# Mutating a nanobody against a Pontibacter Hpt domain

How can a binder hold a helical surface where greasy side chains lie beside acidic ones? Leucines and tyrosines offer nonpolar surface to cover, while glutamates and aspartates are costly to bury without a polar partner. This is the problem posed by a site on an Hpt domain-containing protein from Pontibacter, approached here with a 118-residue nanobody (VHH). Every effect on binding, like every structure, comes from computation rather than experiment.

Target: MHTDKEREEQDNTSAAQVQLKNVCDFAYIDRMSSGNKDFKKEIIKLYLQQVPEELLKLQTAIITGDKAGIKGIAHKLKSSVSLLGAESVATRLKALELLSASETVRTEDFLQIFKELEELNDRAIEEELLPLLYND

Starting nanobody: QVQLVESGGGLVQAGGSLRLSCVVSGSNIRSYDVGWYRQAPGKQRELVAAIDILDNLEYVDSVKGRFTISKDNAKKTVYLQMNSLKPEDTADYFCNLWRRGRPDINVWGQGTQVTVSS

Structure prediction before any mutation:
Amino acid sequence: MHTDKEREEQDNTSAAQVQLKNVCDFAYIDRMSSGNKDFKKEIIKLYLQQVPEELLKLQTAIITGDKAGIKGIAHKLKSSVSLLGAESVATRLKALELLSASETVRTEDFLQIFKELEELNDRAIEEELLPLLYND
Amino acid sequence: QVQLVESGGGLVQAGGSLRLSCVVSGSNIRSYDVGWYRQAPGKQRELVAAIDILDNLEYVDSVKGRFTISKDNAKKTVYLQMNSLKPEDTADYFCNLWRRGRPDINVWGQGTQVTVSS
Repeated sequence: MHTDKEREEQDNTSAAQVQLKNVCDFAYIDRMSSGNKDFKKEIIKLYLQQVPEELLKLQTAIITGDKAGIKGIAHKLKSSVSLLGAESVATRLKALELLSASETVRTEDFLQIFKELEELNDRAIEEELLPLLYND
Repeated sequence: QVQLVESGGGLVQAGGSLRLSCVVSGSNIRSYDVGWYRQAPGKQRELVAAIDILDNLEYVDSVKGRFTISKDNAKKTVYLQMNSLKPEDTADYFCNLWRRGRPDINVWGQGTQVTVSS
């Protein structure tokens, strides 16, 4: 009886403190930079300058039904997110690229995947990329 | 909901100074472009100064060297230091937050009036 309460309290605390997995994985950049923090920051700056505009173009292509645009933009963006090791984002971009070949997929199916991708990207920027640029 | 509250406007003599503040509630400001706009009577709203997400600064030519935009991410506050004020700086000044690639994210304050007497 006594051990059941202790186990329950530990389980509740452990479950409440589980952190979400990071979106980015910087192992690749860290190896390529040989510890040069300026190189890593430049990659992050380029991402922040270019990716927001490309995501808007992707959203526009989805809304207007431009399947060739969806495919091309999603393919291009996969290169950018791969540098950051953001596999969960890359998976959604791959899904959009594959779905662009379907004749029966609805715009709302694309938009659902895009919303998930957008949320992951927002989290990466706020919690991982910006802190690395300015305050670590 | 994200809200912006400007303060620090008022009546000032030409050559004087004012410091505008914009306090943001409901969100951090680090991940936004932030800026000050102004609108004089009978004119269109114009950008005065901005700080982008990478801390690059932009000023309209007429205020360069006189106005300084800054922000404090911890206090969630955007500032506009206005020095050497001129009568033509008389306008309603608005704080704005926006995010590149997110046209659904564009937030305005209600403004603070700056009046510069000659």

Numbering runs sequentially along each chain and follows no antibody scheme. At the start, the binder's CDR1 rests R30 on target L130 and S31 on target E126. CDR2 places L54 against target L48 and Q49. In CDR3, R99, R100 and R102 form salt bridges with the target's acids, and P103 lies on target L56. Every mutation is in the binder, and each step is made from, and compared with, the running best.

## Step 1: R30E

Q: Is predicted binding lost with R30E?

A: Yes, it declines sharply. Arginine at this CDR1 position lies against target L130, whereas the glutamate variant has no reliable pose. A shorter, negative side chain may cover the leucine poorly and be repelled by the target's acids. The starting design remains the running best.

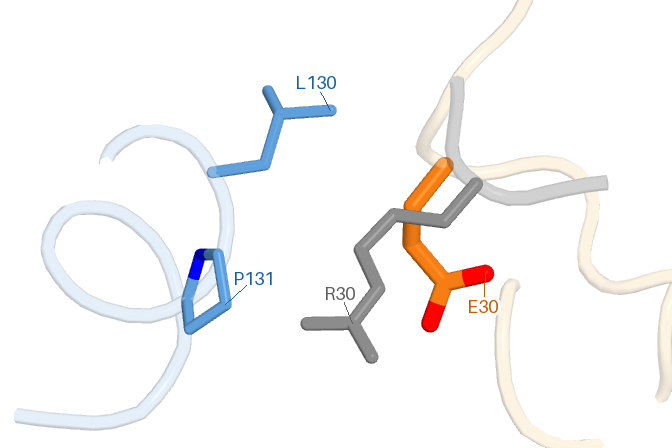
R30E near target L130 and P131, with the old side chain gray, the new one orange and target residues blue. Here and below, any dashes link polar atoms that lie close in one sampled model; a bond that most other predictions lack is treated as absent in the text.

## Step 2: I53L+R99K+G101H

Q: Is the I53L+R99K+G101H variant predicted to bind the target more strongly?

A: No, it appears to bind more weakly. In CDR2, L53 firms up a marginal contact with target L130. In CDR3, K99 keeps the salt bridges to target D122 and E126, and H101 reaches target P52, D122 and I125. However, binder R30 leaves L130, R100 stops packing on target E53, and R102 loses its bridge to target E118. These losses may outweigh the gains, and the set is dropped.

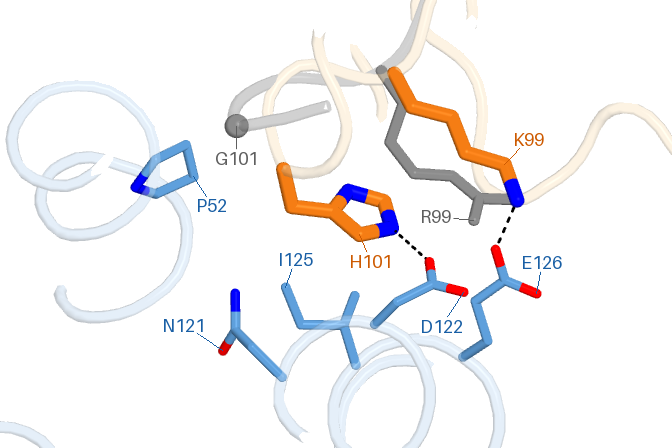
G101H and R99K near target P52, D122, I125 and E126, with the old binder laid onto the new pose.

## Step 3: R100I+G101S

Q: Does R100I+G101S make the binder bind better in the model?

A: No, it is predicted to bind far worse, with no dependable pose. R100 pairs with target E53 and hydrogen-bonds to the backbone of target Q49, and an isoleucine side chain can do neither. Serine also restricts the loop more than glycine does. Either mutation could be responsible, and neither is kept.

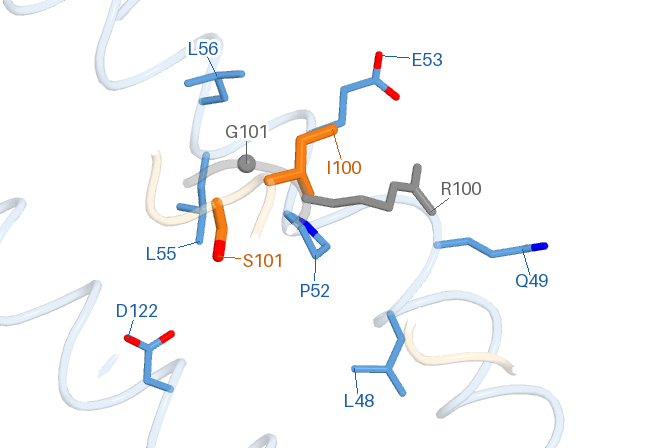
R100I and G101S near target Q49, P52, E53 and L56.

## Step 4: R30N+R102S

Q: Is binding expected to be lost with R30N+R102S?

A: Yes, it falls steeply, and the complex cannot be modelled with confidence. Two long, positive side chains become short and neutral. This probably costs both the CDR1 contact with target L130 and R102's salt bridges to target E118 and D122. Both arginines stay.

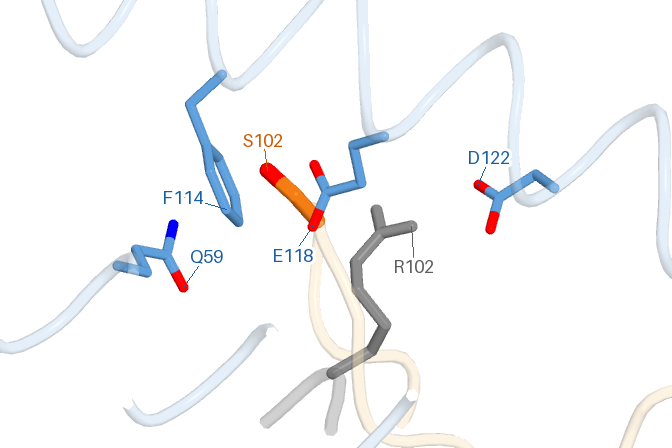
R102S near target E118 and D122, with the variant laid onto the earlier design's pose.

## Step 5: L54F

Q: Is the L54F variant predicted to bind more strongly?

A: No, it appears comparable. The larger CDR2 side chain keeps target L48 and Q49 and extends to K45 and L133. Meanwhile its backbone hydrogen bond to target Y134 disappears, as does binder R30's contact with target L130. The changes seem to cancel, and the running best keeps leucine.

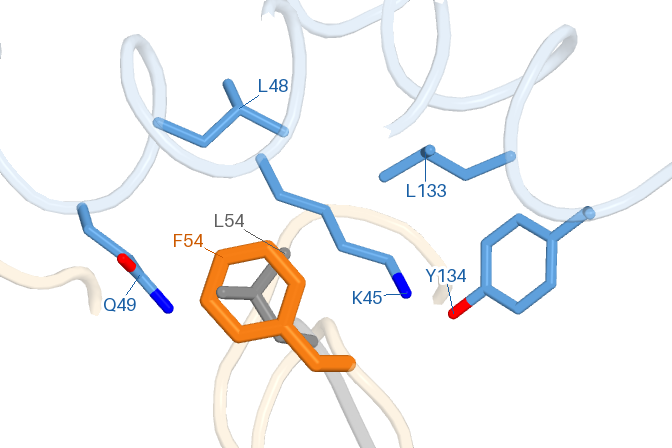
L54F among target K45, L48, Q49, L133 and Y134.

## Step 6: D55S

Q: Does D55S improve predicted binding?

A: No, it stays about the same. Aspartate in CDR2 only grazes target Y134, while serine hydrogen-bonds to it, and binder L54 picks up target K45. An exposed hydrogen bond may gain little because water is an equally good partner. The mutation is not carried forward.

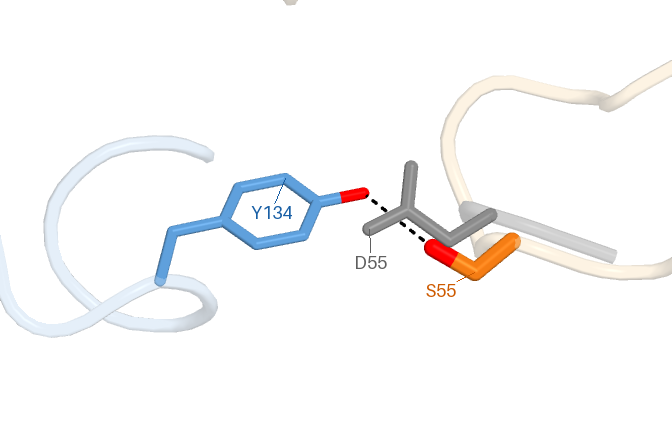
D55S beside target Y134.

## Step 7: R30L+G101V

Q: Is modelled binding lost with R30L+G101V?

A: Yes, it declines sharply, leaving no trustworthy pose. Leucine might seem a natural partner for target L130, but it lacks arginine's reach. Valine puts a branched side chain where glycine skims target P52 and L56, which could strain CDR3. The effects cannot be separated, and both mutations are discarded.

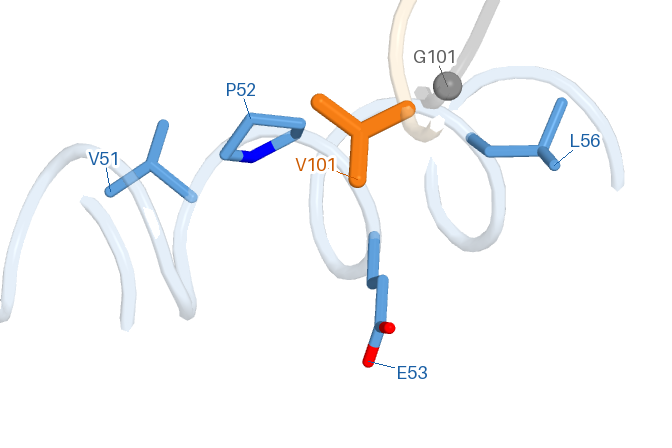
G101V near target P52, E53 and L56, with the variant laid onto the earlier design's pose.

## Step 8: L54H

Q: Is the L54H variant predicted to bind more strongly?

A: No, it appears to bind far more weakly, and its placement is uncertain. Leucine sits against target L48 and Q49, and phenylalanine is tolerated there, so a ring as such is unlikely to be the problem. More probably, histidine's polar nitrogens suit this greasy spot poorly. Leucine stays.

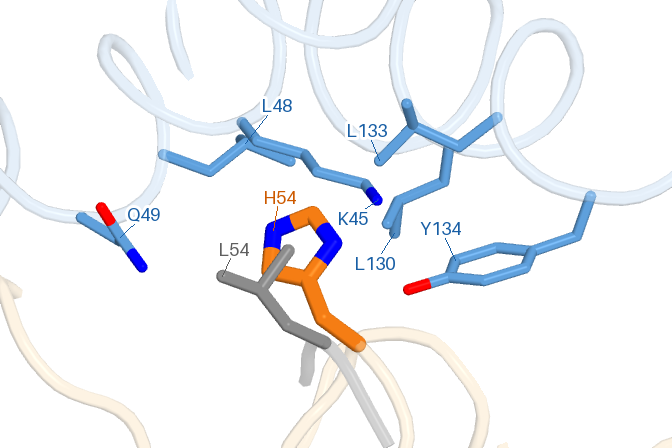
L54H near target L48, Q49, L133 and Y134, with the variant laid onto the earlier design's pose.

## Step 9: S31G+L54Y+R102M

Q: Does S31G+L54Y+R102M make for better binding in the model?

A: No, predicted binding is far worse, and no convincing pose emerges. Glycine removes the CDR1 side chain resting on target E126, tyrosine brings a hydroxyl to the surface around target L48, and methionine cannot form salt bridges with target E118 and D122. With all three loops altered, no single cause stands out. The set is rejected.

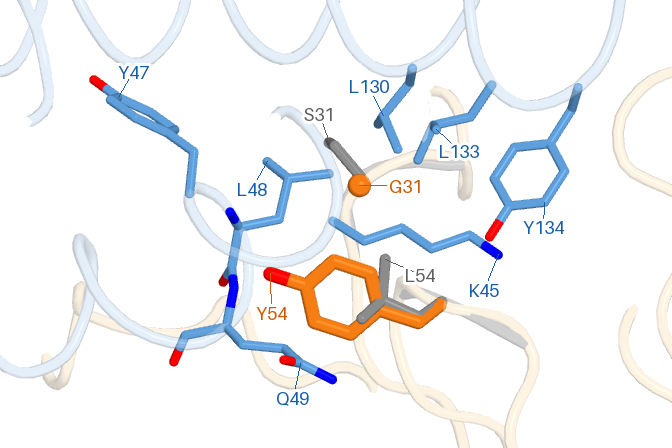
L54Y and S31G with target L48, Q49, L130 and Y134, the variant laid onto the earlier design's pose.

## Step 10: R30K+D55S

Q: Is predicted binding lost with R30K+D55S?

A: Yes, it declines. K30 only brushes target L130 and Y134, where arginine packs against L130, and S55 makes no lasting contact this time. Because D55S alone changes little, lysine is the likelier cause, suggesting that position 30 needs more than positive charge. The starting design is still the running best.

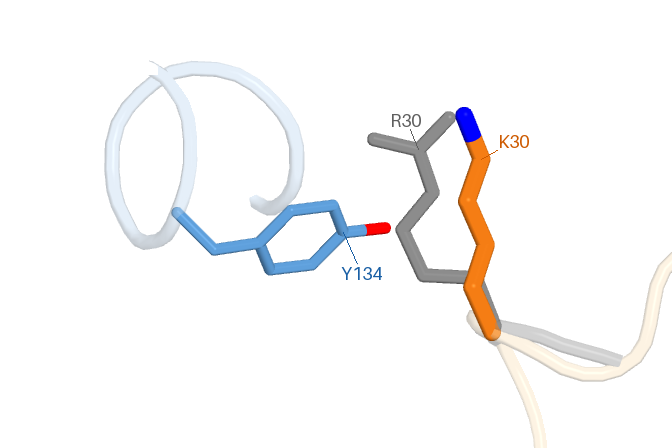
R30K with target Y134, the old binder laid onto the new pose.

## Step 11: S31G+I53T

Q: Is the S31G+I53T variant predicted to bind more strongly?

A: No, it appears to bind far more weakly and has no reliable pose. S31 rests on target E126, and I53 only lightly touches target L130 and Y134. Such modest contacts do not explain so large a drop, though a change in loop shape might. Neither mutation is kept.

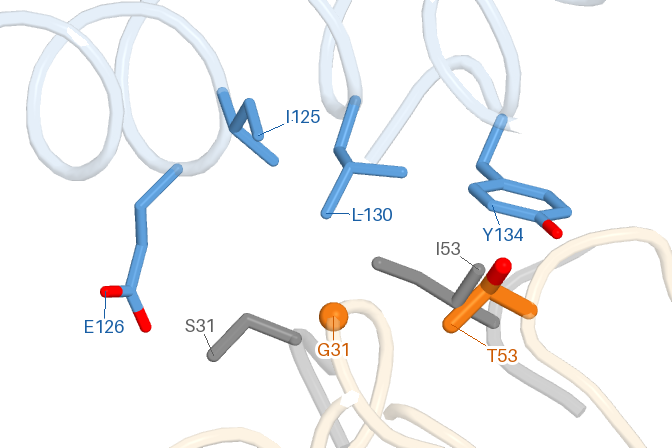
I53T and S31G near target I125, E126, L130 and Y134.

## Step 12: R30Y+D55N+E58K

Q: Does R30Y+D55N+E58K make the binder bind better in the model?

A: Yes, predicted binding goes up. Y30 keeps the contact with target L130, adds packing on target E126 and hydrogen-bonds to that residue's backbone. In CDR2, N55 still only grazes target Y134 and K58 makes no lasting contact, while R99 in CDR3 loses its bridge to target D122. The contacts point to tyrosine, but removing two acids may also help against an acidic site. All three mutations enter the new running best.

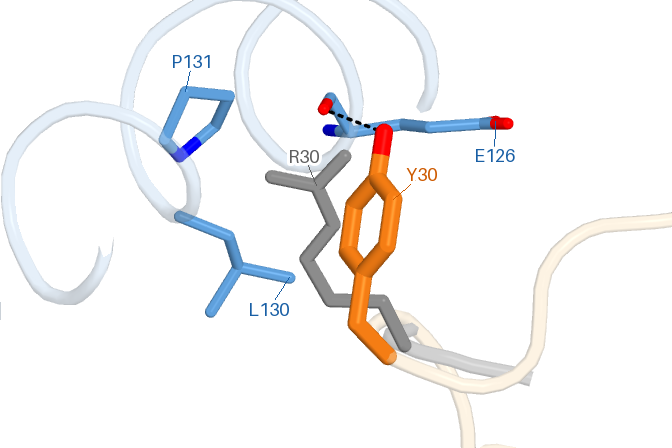
R30Y beside target E126, L130 and P131.

## Step 13: N55R

Q: Is binding expected to be lost with N55R?

A: No, the model shows a gain. Arginine packs against target Y134, which asparagine hardly reaches, and binder R99 recovers its salt bridge to target D122. A long side chain with a flat, positive tip is well suited to lying against an aromatic ring, which may explain the benefit. R55 joins the running best.

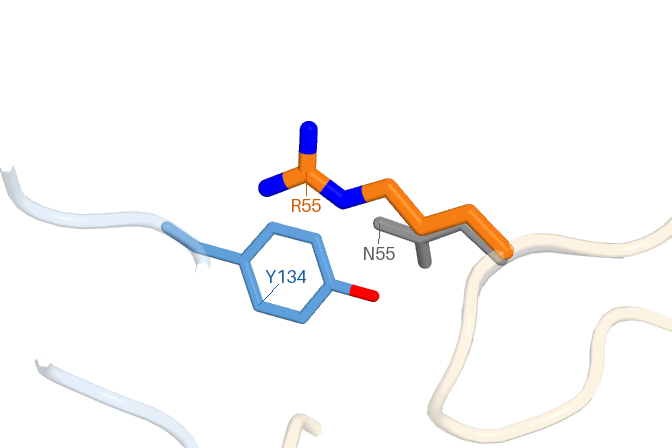
N55R beside target Y134, with the old binder laid onto the new pose.

## Step 14: Y30K+P103W

Q: Is the Y30K+P103W variant predicted to bind more strongly?

A: No, it appears to bind more weakly. Lysine gives up tyrosine's hydrogen bond and only skims target E126, L130 and P131. In CDR3, W103 trades proline's packing on target L56 for a hydrogen bond to target Q59. Binder I53 and R100 also stop packing on target L48 and E53, respectively. The lost packing plausibly outweighs the new bond, and both mutations are dropped.

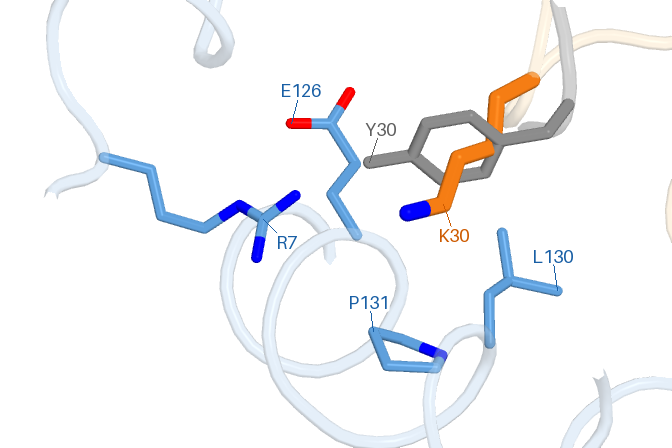
Y30K near target E126, L130 and P131.

## Step 15: G101S

Q: Does G101S improve predicted binding?

A: No, it is far worse, without a dependable pose. Glycine only brushes target P52, E53 and L56, yet every variant replacing it fares worse. Bulk alone is a poor explanation, since the larger histidine still allows a pose in step 2. CDR3 may instead need a backbone shape that glycine adopts most easily. G101 stays.

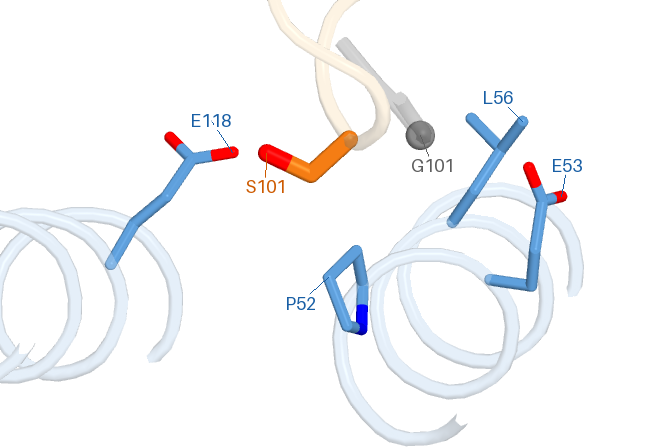
G101S near target P52, E53 and L56, with the variant laid onto the earlier design's pose.

## Step 16: L54F+R55N+I105L

Q: Is predicted binding lost with L54F+R55N+I105L?

A: No, it is roughly preserved. F54 adds target L133 but loses the backbone hydrogen bond to target Y134, and N55 slips to a marginal contact with that tyrosine. Binder Y30 gains packing and a backbone hydrogen bond there, while S31 and R100 stop packing on target E126 and E53. Position 105 in CDR3 stays clear of the target. Gains and losses seem to balance, and the running best is unchanged.

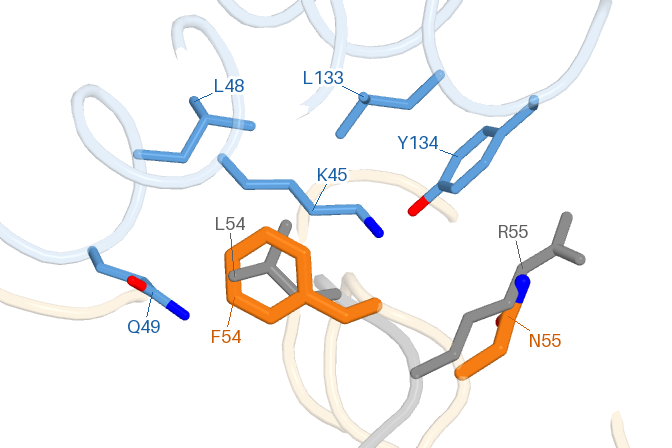
L54F and R55N among target K45, L48, Q49, L133 and Y134.

## Step 17: K58E

Q: Is the K58E variant predicted to bind more strongly?

A: No, it appears comparable. Neither residue makes a lasting contact with the target from this CDR2 position. That a full charge reversal matters so little suggests E58K contributes little to step 12. The running best keeps K58.

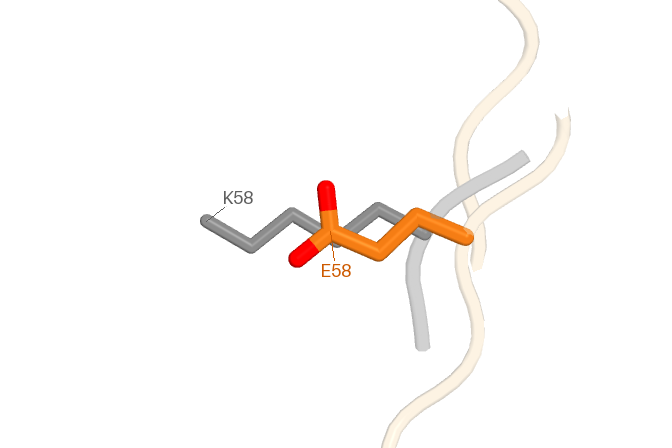
K58E, with no target residue close enough to be drawn.

## Step 18: L54F+I105L

Q: Does L54F+I105L make the binder bind better in the model?

A: Yes, predicted binding goes up. F54 adds target L133 to K45, L48 and Q49 while retaining the backbone hydrogen bond to target Y134, although binder S31 and R100 again stop packing on target E126 and E53. This variant differs from that of step 16 only by keeping R55, which may help hold CDR2 against Y134. L105 makes no lasting contact, so phenylalanine is the likelier contributor, but the two are not separated here. Both are carried forward.

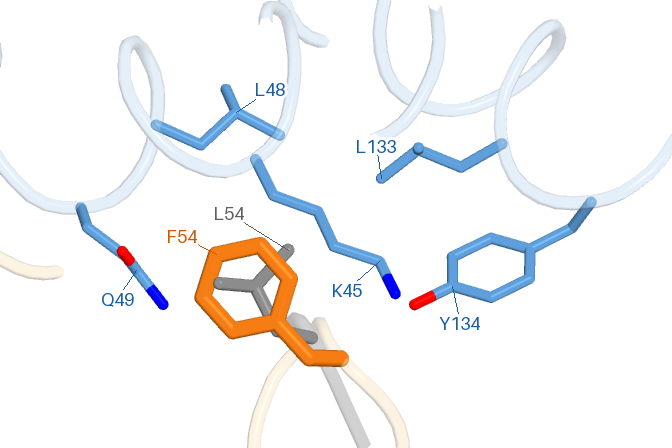
L54F among target K45, L48, Q49, L133 and Y134.

## What this target wants from a binder

The best design overall carries R30Y+L54F+D55R+E58K+I105L and is predicted to bind far better than the start, with a confidently modelled interface.

Final nanobody: QVQLVESGGGLVQAGGSLRLSCVVSGSNIYSYDVGWYRQAPGKQRELVAAIDIFRNLKYVDSVKGRFTISKDNAKKTVYLQMNSLKPEDTADYFCNLWRRGRPDLNVWGQGTQVTVSS

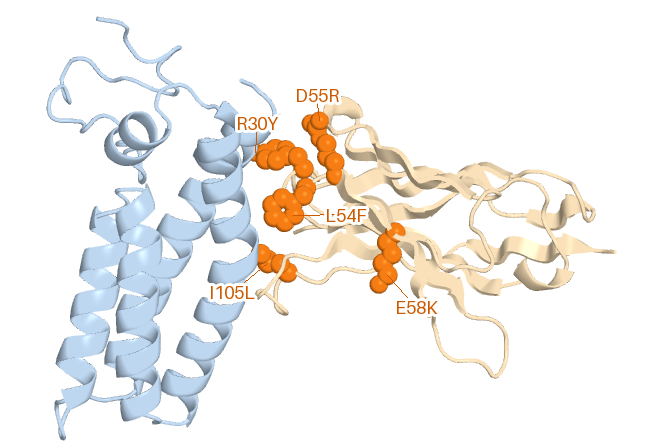
The final complex, with the target pale blue, the binder pale orange and the side chains that differ from the start as orange spheres.

The predictions favor broad side chains from CDR1 and CDR2 over the target's greasy patch. Tyrosine at binder position 30 covers target E126 and L130 and hydrogen-bonds to the helix backbone. Position 54 suits leucine or phenylalanine against target K45, L48 and Q49, with phenylalanine also reaching L133. I53 packs on target L130, and arginine at 55 lies against target Y134, which also hydrogen-bonds to the backbone of binder residues 53 and 54.

In CDR3, they favor keeping positive charge opposite the acids: R99 pairs with target E126, and R102 with E118 and D122. G101 offers a backbone hydrogen bond to target E53, and P103 covers target L56. These arginines and the proline are only ever changed alongside other residues, so their individual worth is inferred. Positions 58 and 105 make no lasting contact.

The clearest things to avoid, according to the predictions, are glutamate at 30, histidine at 54 and serine at 101. Lysine at 30, other replacements for G101, glycine at 31 and uncharged residues at 100 or 102 also look unfavorable, though that evidence comes from combined mutations.